Mutants of a nanobody against a Flavobacteriales outer membrane protein

The target is an outer membrane protein beta-barrel domain-containing protein from Flavobacteriales.

Target sequence: MKKLLIFCLVLGAFQLQAQDRDITFGVKAGANFSNLKLDFDGDGISPDGATSIFVGGYVDIGIAEKLNFQPELQYSIEGAKDASVSFINLPLMLKYYVVDGFNVQAGPQIGFLVDAEDGDTDGLKSTNFALNFGAAYELPAGFFVDARYNLGLSNIAEEEPGFEDISLKTKGFQLGVGYRF

Starting nanobody, numbered sequentially along the chain: EVQLVESGGGVVQPGGSLRLSCAASGFTSRPSRVYWYRQAAGIERELIASILLGLFARYVDSVKGRFTISRDNSENTMYLQMNSLRAEDTGLYYCAARVLVRYDILGREFKEYWGQGTLVTVSS

A model of the two together, with the target as the first chain:
Amino acid sequence: MKKLLIFCLVLGAFQLQAQDRDITFGVKAGANFSNLKLDFDGDGISPDGATSIFVGGYVDIGIAEKLNFQPELQYSIEGAKDASVSFINLPLMLKYYVVDGFNVQAGPQIGFLVDAEDGDTDGLKSTNFALNFGAAYELPAGFFVDARYNLGLSNIAEEEPGFEDISLKTKGFQLGVGYRF
Amino acid sequence: EVQLVESGGGVVQPGGSLRLSCAASGFTSRPSRVYWYRQAAGIERELIASILLGLFARYVDSVKGRFTISRDNSENTMYLQMNSLRAEDTGLYYCAARVLVRYDILGREFKEYWGQGTLVTVSS
Repeated sequence: MKKLLIFCLVLGAFQLQAQDRDITFGVKAGANFSNLKLDFDGDGISPDGATSIFVGGYVDIGIAEKLNFQPELQYSIEGAKDASVSFINLPLMLKYYVVDGFNVQAGPQIGFLVDAEDGDTDGLKSTNFALNFGAAYELPAGFFVDARYNLGLSNIAEEEPGFEDISLKTKGFQLGVGYRF
Repeated sequence: EVQLVESGGGVVQPGGSLRLSCAASGFTSRPSRVYWYRQAAGIERELIASILLGLFARYVDSVKGRFTISRDNSENTMYLQMNSLRAEDTGLYYCAARVLVRYDILGREFKEYWGQGTLVTVSS
């Protein structure tokens, strides 16, 4: 009985904290500087990188002192030169404010493939798992700039019977500007 | 109405070169994946080359370094450049394509289409 009562009190306290959270919304857009890493048969191929765009929105949720949780939804054009891949990305960012107006951030990301170079999505998996690391600097009037390194963790190449397996992973940097409503 | 047509086959001497073409027509959208197969007499078809994202070509060991697959999406045509040809490369060369017919929460479903083949003969 005591353990159940304590558990209920902890859950109750957590609910009160969630109800008092600062919640803001916003949009962001910017540039991707991305590439694809291929490895098969002991020979790596490093194509030329690509510069492209992303656009998205976010919810920013204060969860503790100096600590925010920021889920995002982005349309992001990535990949390599002449080998673009486009995702609907869901970054789940944890932001820590080192000082007022400046945070460091990290979080997982799941991406859903929506397009590729010339519409040729065959041979690519539907999902991409990645980690994001970055920082943001807040500007007057609700604007901010951010930078992120995107590290693809999953192989986005489908296995193909009759060929040896290959590893194809996304990577890149994002430079963004955003606005908080 | 969906059709793949191979061309460029012929007779060459050992060490020679040929460039095969695979023209796709009747598709409502560009084929998602295009492959090259070959079939020597009395042997089952073997997959020899494919290309991923129009950039990352894969080859079986017997043709690696000698054959180059490429794709011209503006003309909806795939190519197989065959260099340093050998007698064992003789056979009927096919292209094949997979076309996305369903993409939903259950996954992606493809239908395969095949050309009639083009004959390559390597002989003195």

All structures and outcomes here are computed predictions, with no laboratory measurement behind them.

1. G54N and F56L alter the binder's CDR2, where Gly54 grazes target Asp120 and Phe56 rests against target Leu36, Leu38, Pro47 and Leu168. The mutant is predicted to bind about as well as the starting design, which is retained. Asn54 finds no stable partner, while Leu56 meets target Leu38 and Ile166. This hydrophobic patch apparently does not require an aromatic ring.

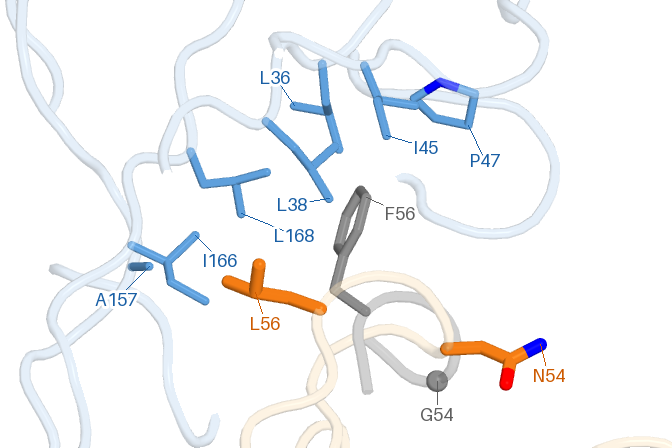
F56L and G54N near target Leu38, Pro47 and Ile166, with old side chains gray, new ones orange and target residues blue. Each close-up shows one of several predicted models, with close polar atoms joined by dashes; the discussion ignores those that don't recur across predictions.

2. R33T in CDR1 removes an arginine that contacts target Asp122 and forms a salt bridge with target Glu160, while A57I enlarges a CDR2 residue with no steady contact. Predicted binding is impaired, and neither mutation is kept. The mutant cannot be placed reliably on the target, so no contacts distinguish the lost charge from the added bulk as the cause.

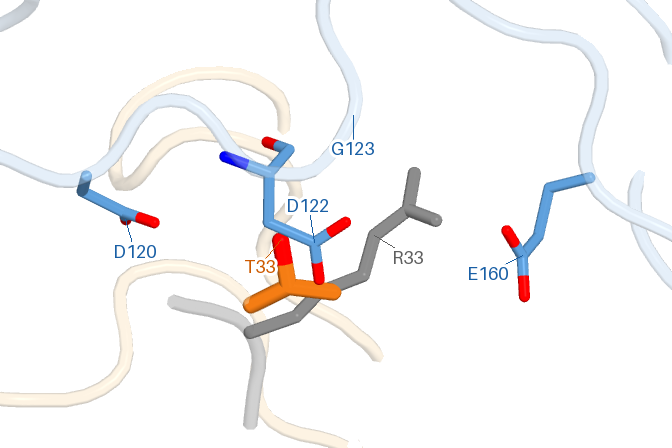
R33T, overlaid on the earlier design's pose, near target Asp120, Asp122 and Glu160.

3. F56Y adds a hydroxyl to the binder ring that lies against target Leu36, Leu38, Pro47 and Leu168. Modelling suggests essentially unchanged binding, and the starting design stays. Tyr56 keeps these partners except Leu36, so the patch seems to accommodate the polar group without profiting from it.

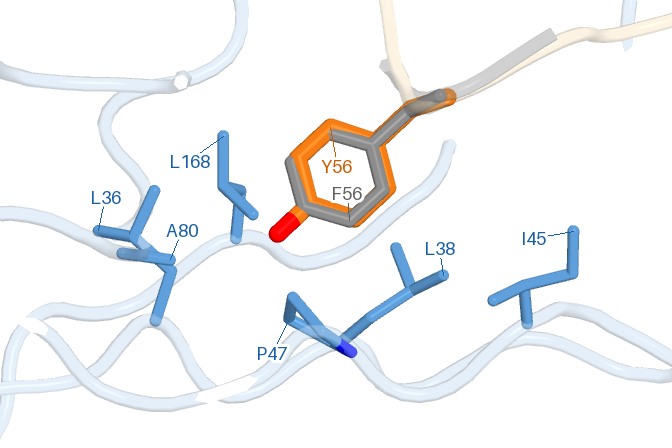
F56Y among target Leu36, Leu38, Pro47 and Leu168.

4. F110K replaces a CDR3 ring that leans on target Asp122. Predicted engagement of the target stays about the same, and the mutation is not adopted. Lys110 forms salt bridges with target Asp120 and Asp122, and binder Tyr59 and Asp61 gain backbone hydrogen bonds to target Glu164 and Gly162. However, binder Arg108 loses its bonds to target Thr121, Leu124 and Glu158, so gains and losses may cancel.

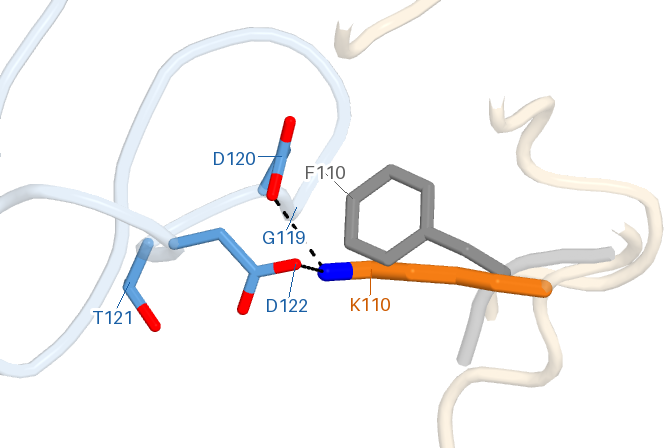
F110K near target Asp120 and Asp122, with the old binder overlaid on the new pose.

5. S32K lengthens a CDR1 residue that lightly touches target Asp120 and Asp122. In predicted binding, this is a step backward from the starting design, and Ser32 stays. No reliable pose emerges to explain the result. Although lysine complements the charge of this acidic loop, the position may suit only a small side chain.

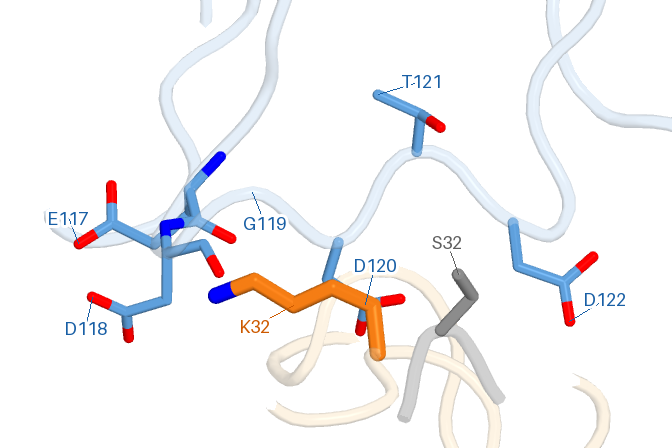
S32K, overlaid on the earlier design's pose, near target Asp118, Asp120 and Asp122.

6. Y103R replaces a CDR3 tyrosine in marginal contact with target Leu113. The mutant is predicted to be an improved binder and becomes the best design so far. Arg103 forms a salt bridge with target Asp115, and the pose shifts. Binder Arg33 and Arg98 now pair with target Asp120, while Arg33 releases target Glu160. The gain plausibly comes from giving a little-used position a charge partner, along with the resulting repositioning.

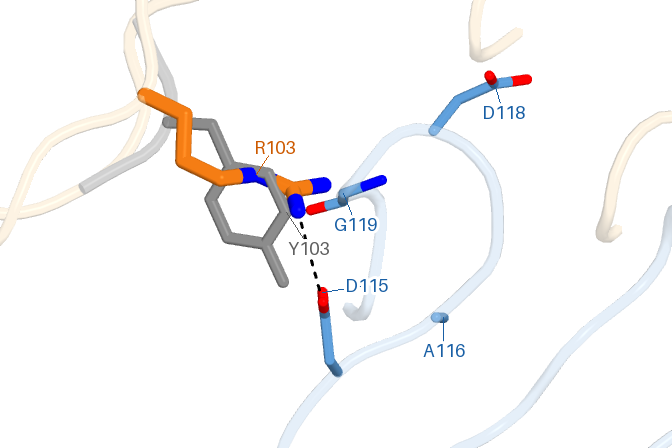
Y103R near target Asp115 and Asp118, with the old binder overlaid on the new pose.

7. R33E reverses the charge of the binder residue paired with target Asp120, and L55V shortens a CDR2 leucine lying against target Pro47 and Ala83. Modelled binding is impaired relative to the best design so far, and the pair is dropped. Glu33 has no stable contact, and Val55 keeps only target Pro47. Repulsion between Glu33 and the acidic loop is a likely contributor, though neither mutation is tested alone.

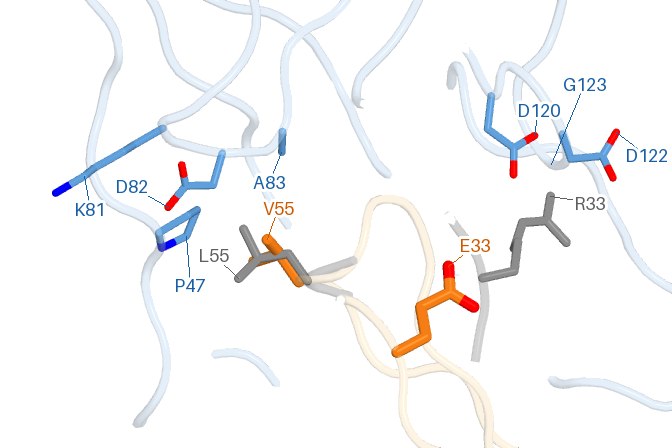
L55V and R33E with target Pro47, Ala83, Asp120 and Asp122.

8. S32N and F110N change two binder residues that both sit against target Asp120, with Ser32 also touching target Asp118. The calculation suggests poorer binding, so neither is kept. Asn32 hydrogen-bonds to the backbone of target Asp120 and Asp122, but Asn110 only brushes Asp122, and binder Arg33 trades target Asp120 for Glu160. The new hydrogen bonds may not repay the lost aromatic packing and the rearrangement nearby.

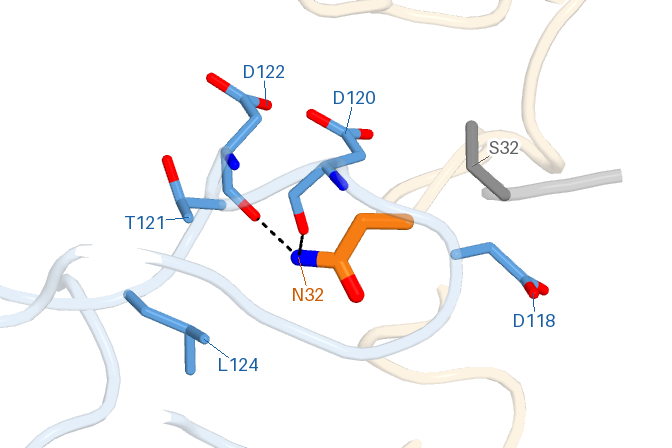
S32N beside target Asp118, Asp120 and Asp122.

9. S32R enlarges the same serine, and R108L removes a CDR3 arginine that bonds to the backbone of target Val114, pairs with Asp115 and touches Gly119. Predicted engagement weakens, and the mutant is set aside. Arg32 forms a salt bridge with target Asp118, but binder Arg30 loses its own, and Leu108 scarcely reaches target Thr121. One arginine seems merely to displace another, while leucine cannot replace the polar bonds of Arg108.

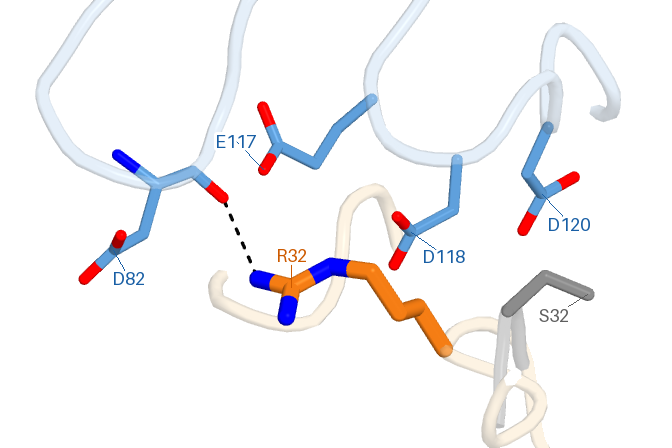
S32R beside target Asp82, Glu117 and Asp118.

10. L52K changes a CDR2 leucine resting on target Gly123 and Leu124, and F56L again removes the ring from the target's hydrophobic patch. In predicted binding, the pair improves on the best design so far and is carried forward. Lys52 forms a salt bridge with target Asp120 and hydrogen bonds to the Asp120 and Asp122 backbone, while still touching Leu124. Leu56 contacts target Leu168. Since F56L brings no gain alongside G54N, the lysine is the likelier contributor, although it is not isolated.

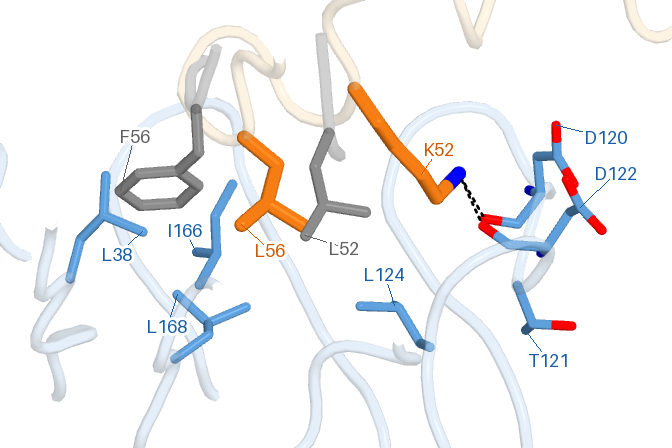
L52K and F56L with target Asp120, Asp122, Leu124 and Leu168.

11. L53V shortens a CDR2 leucine nestled against target Ala83, Glu117 and Leu124. The mutant behaves in the prediction as a compromised binder, so Leu53 stays. Val53 no longer reaches target Leu124, and binder Lys52 loses its salt bridge with target Asp120. The length of leucine is probably needed to span this site.

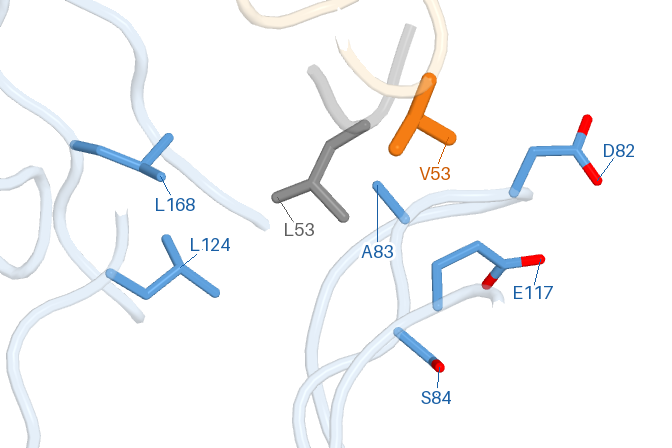
L53V among target Ala83, Glu117 and Leu124.

12. Y59L replaces a CDR2 tyrosine that skims target Phe163 and Glu164. R108H replaces the arginine bonded to target Asp115 and to the Val114 and Gly119 backbone. Binding is predicted to be impaired, and both are discarded. Leu59 gains a backbone hydrogen bond with target Glu164, but His108 simply rests against target Gly119. Shorter and mostly uncharged, histidine probably shares the shortcoming of leucine at position 108, though Y59L may also contribute.

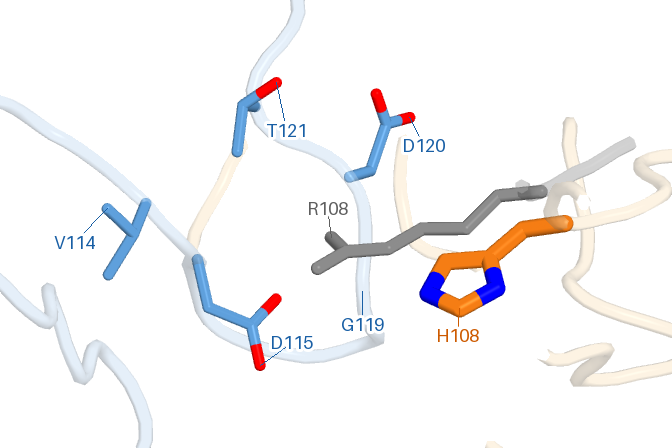
R108H beside target Val114, Asp115 and Gly119.

13. R33T removes an arginine now paired with target Asp122 and Glu160, and L55V trims a leucine touching target Leu38 and Pro47. Modelling suggests better binding, and this becomes the best design so far. Thr33 only grazes target Asp120, and Val55 retains target Pro47. Binder Lys52 gives up its bonds to target Asp120 and pairs with Asp122 and Glu160. Lysine may thus make Arg33 redundant, which it could not do in mutants 2 and 7, but the credit cannot be divided between the two mutations.

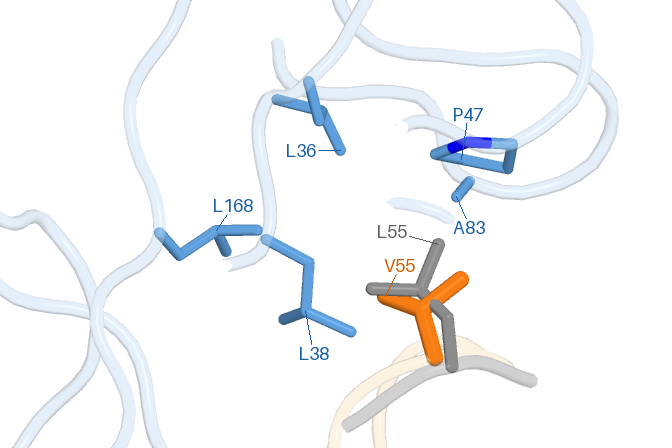
L55V near target Leu38, Pro47 and Ala83.

14. L56I reshapes the leucine contacting target Ala157 and Leu168, and R103S removes an arginine paired with target Asp115. Computed engagement wanes, and neither mutation is kept. Ile56 still finds hydrophobic partners in target Ile166 and Leu168, whereas Ser103 has no steady contact and binder Arg108 loses its hydrogen bond to target Val114. The loosened CDR3 attachment is the more probable cause.

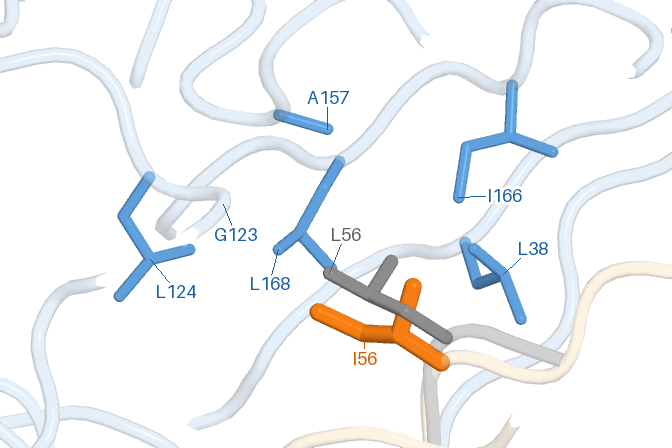
L56I among target Ala157, Ile166 and Leu168.

15. A57I enlarges an alanine at the fringe of target Phe40 and Ile166, while R103S again removes a partner of target Asp115. In predicted binding, this is a large step backward, and the mutant is dropped. Ile57 gains no real packing, Ser103 is unengaged, and binder Leu56 and Arg58 lose target Ala157 and Phe163, respectively. The steeper fall than in mutant 14 suggests that bulk at position 57 disturbs its neighbours.

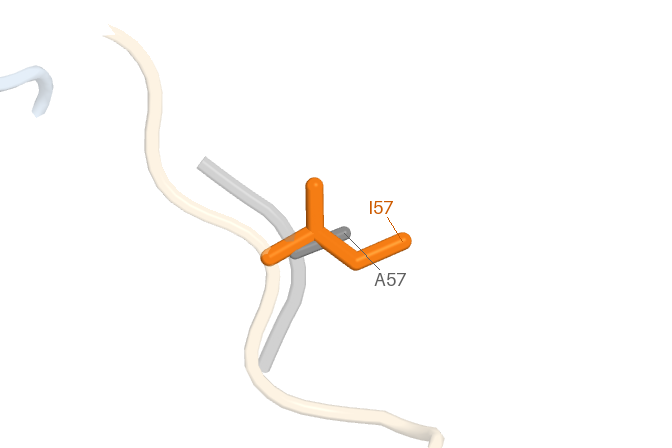
A57I, with no target residue close enough to be drawn.

16. L53P replaces the leucine lying on target Ala83 and Leu124, and Y59Q replaces a tyrosine in slight contact with target Phe163. The mutant is predicted to be a severely compromised binder and is not retained. Pro53 makes only glancing contacts, while Gln59 forms a backbone hydrogen bond with target Glu164, which loses its salt bridge to binder Lys64. Proline probably sacrifices packing and may distort CDR2, though its effect is not isolated.

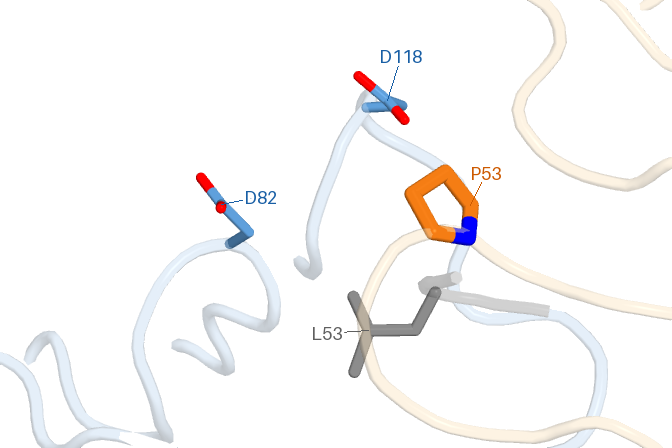
L53P near target Asp82 and Asp118, with the old binder overlaid on the new pose.

17. L53Y puts an aromatic ring in place of the same leucine, against target Ala83 and Leu124. Predicted binding is greatly impaired, and Leu53 stays. Tyr53 contacts target Ala83 and Glu117 and hydrogen-bonds to the Asp120 backbone, but misses Leu124. Binder Val55 and Leu56 also lose target Pro47 and Ala157, suggesting that the larger ring unseats the neighbouring hydrophobic residues.

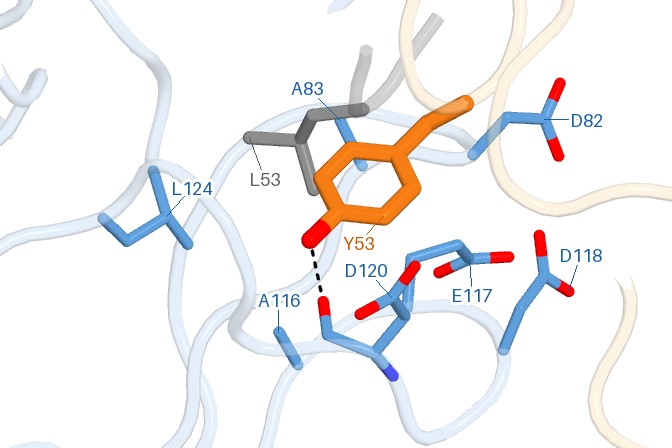
L53Y among target Ala83, Glu117, Asp120 and Leu124.

18. K52N removes the lysine bridging target Asp122 and Glu160, and L56V shortens the leucine on target Ala157 and Leu168. The calculation suggests far poorer binding, and the pair is rejected. Asn52 offers only a hydrogen bond to the backbone of target Asp122, and Val56 keeps only target Leu168. With Arg33 already gone, losing this charge is probably costly, and reduced packing may add to the loss.

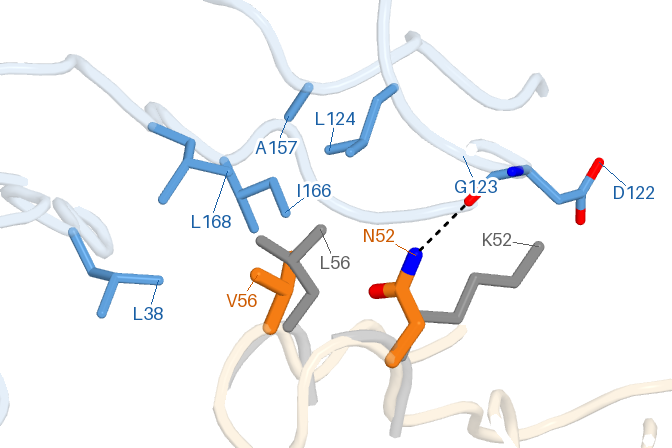
L56V and K52N with target Asp122, Ala157 and Leu168.

The best design overall is mutant 13, which carries R33T, L52K, L55V, F56L and Y103R. It is predicted to bind far better than the starting design, with a confidently modelled interface.

Final sequence: EVQLVESGGGVVQPGGSLRLSCAASGFTSRPSTVYWYRQAAGIERELIASIKLGVLARYVDSVKGRFTISRDNSENTMYLQMNSLRAEDTGLYYCAARVLVRRDILGREFKEYWGQGTLVTVSS

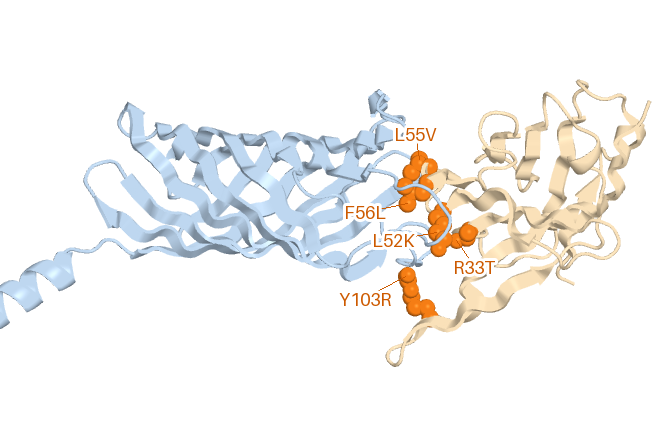
The final complex, with the target pale blue, the binder pale orange and side chains that differ from the start as orange spheres.

The predictions favor a binder that meets the target's acidic residues with long, positively charged side chains at specific positions. Binder Arg103 and Arg108 pair with target Asp115, Lys52 with target Asp122 and Glu160, Arg98 with target Asp120, and Arg30 with target Glu117 and Asp118. In the framework, Lys64 adds salt bridges to target Asp41 and Glu164, and Arg71 to target Asp118.

They also favor medium-sized aliphatic residues in CDR2. Leucine at position 53, spanning target Ala83 and Leu124, outperforms both valine and tyrosine. Val55 covers target Pro47, and Leu56, at a position that also accepts aromatic rings in the starting design, meets target Ala157 and Leu168. Binder Leu47, Arg58 and Val60 gather around target Phe163.

Added positive charge does not help everywhere: lysine brings no predicted gain at binder position 110 and a loss at 32, and the best design does without Arg33. The predictions favor keeping Ser32 small and, on the weaker evidence of paired mutations, avoiding bulk at 57, an acid at 33, proline at 53, and uncharged replacements for Lys52, Arg103 or Arg108.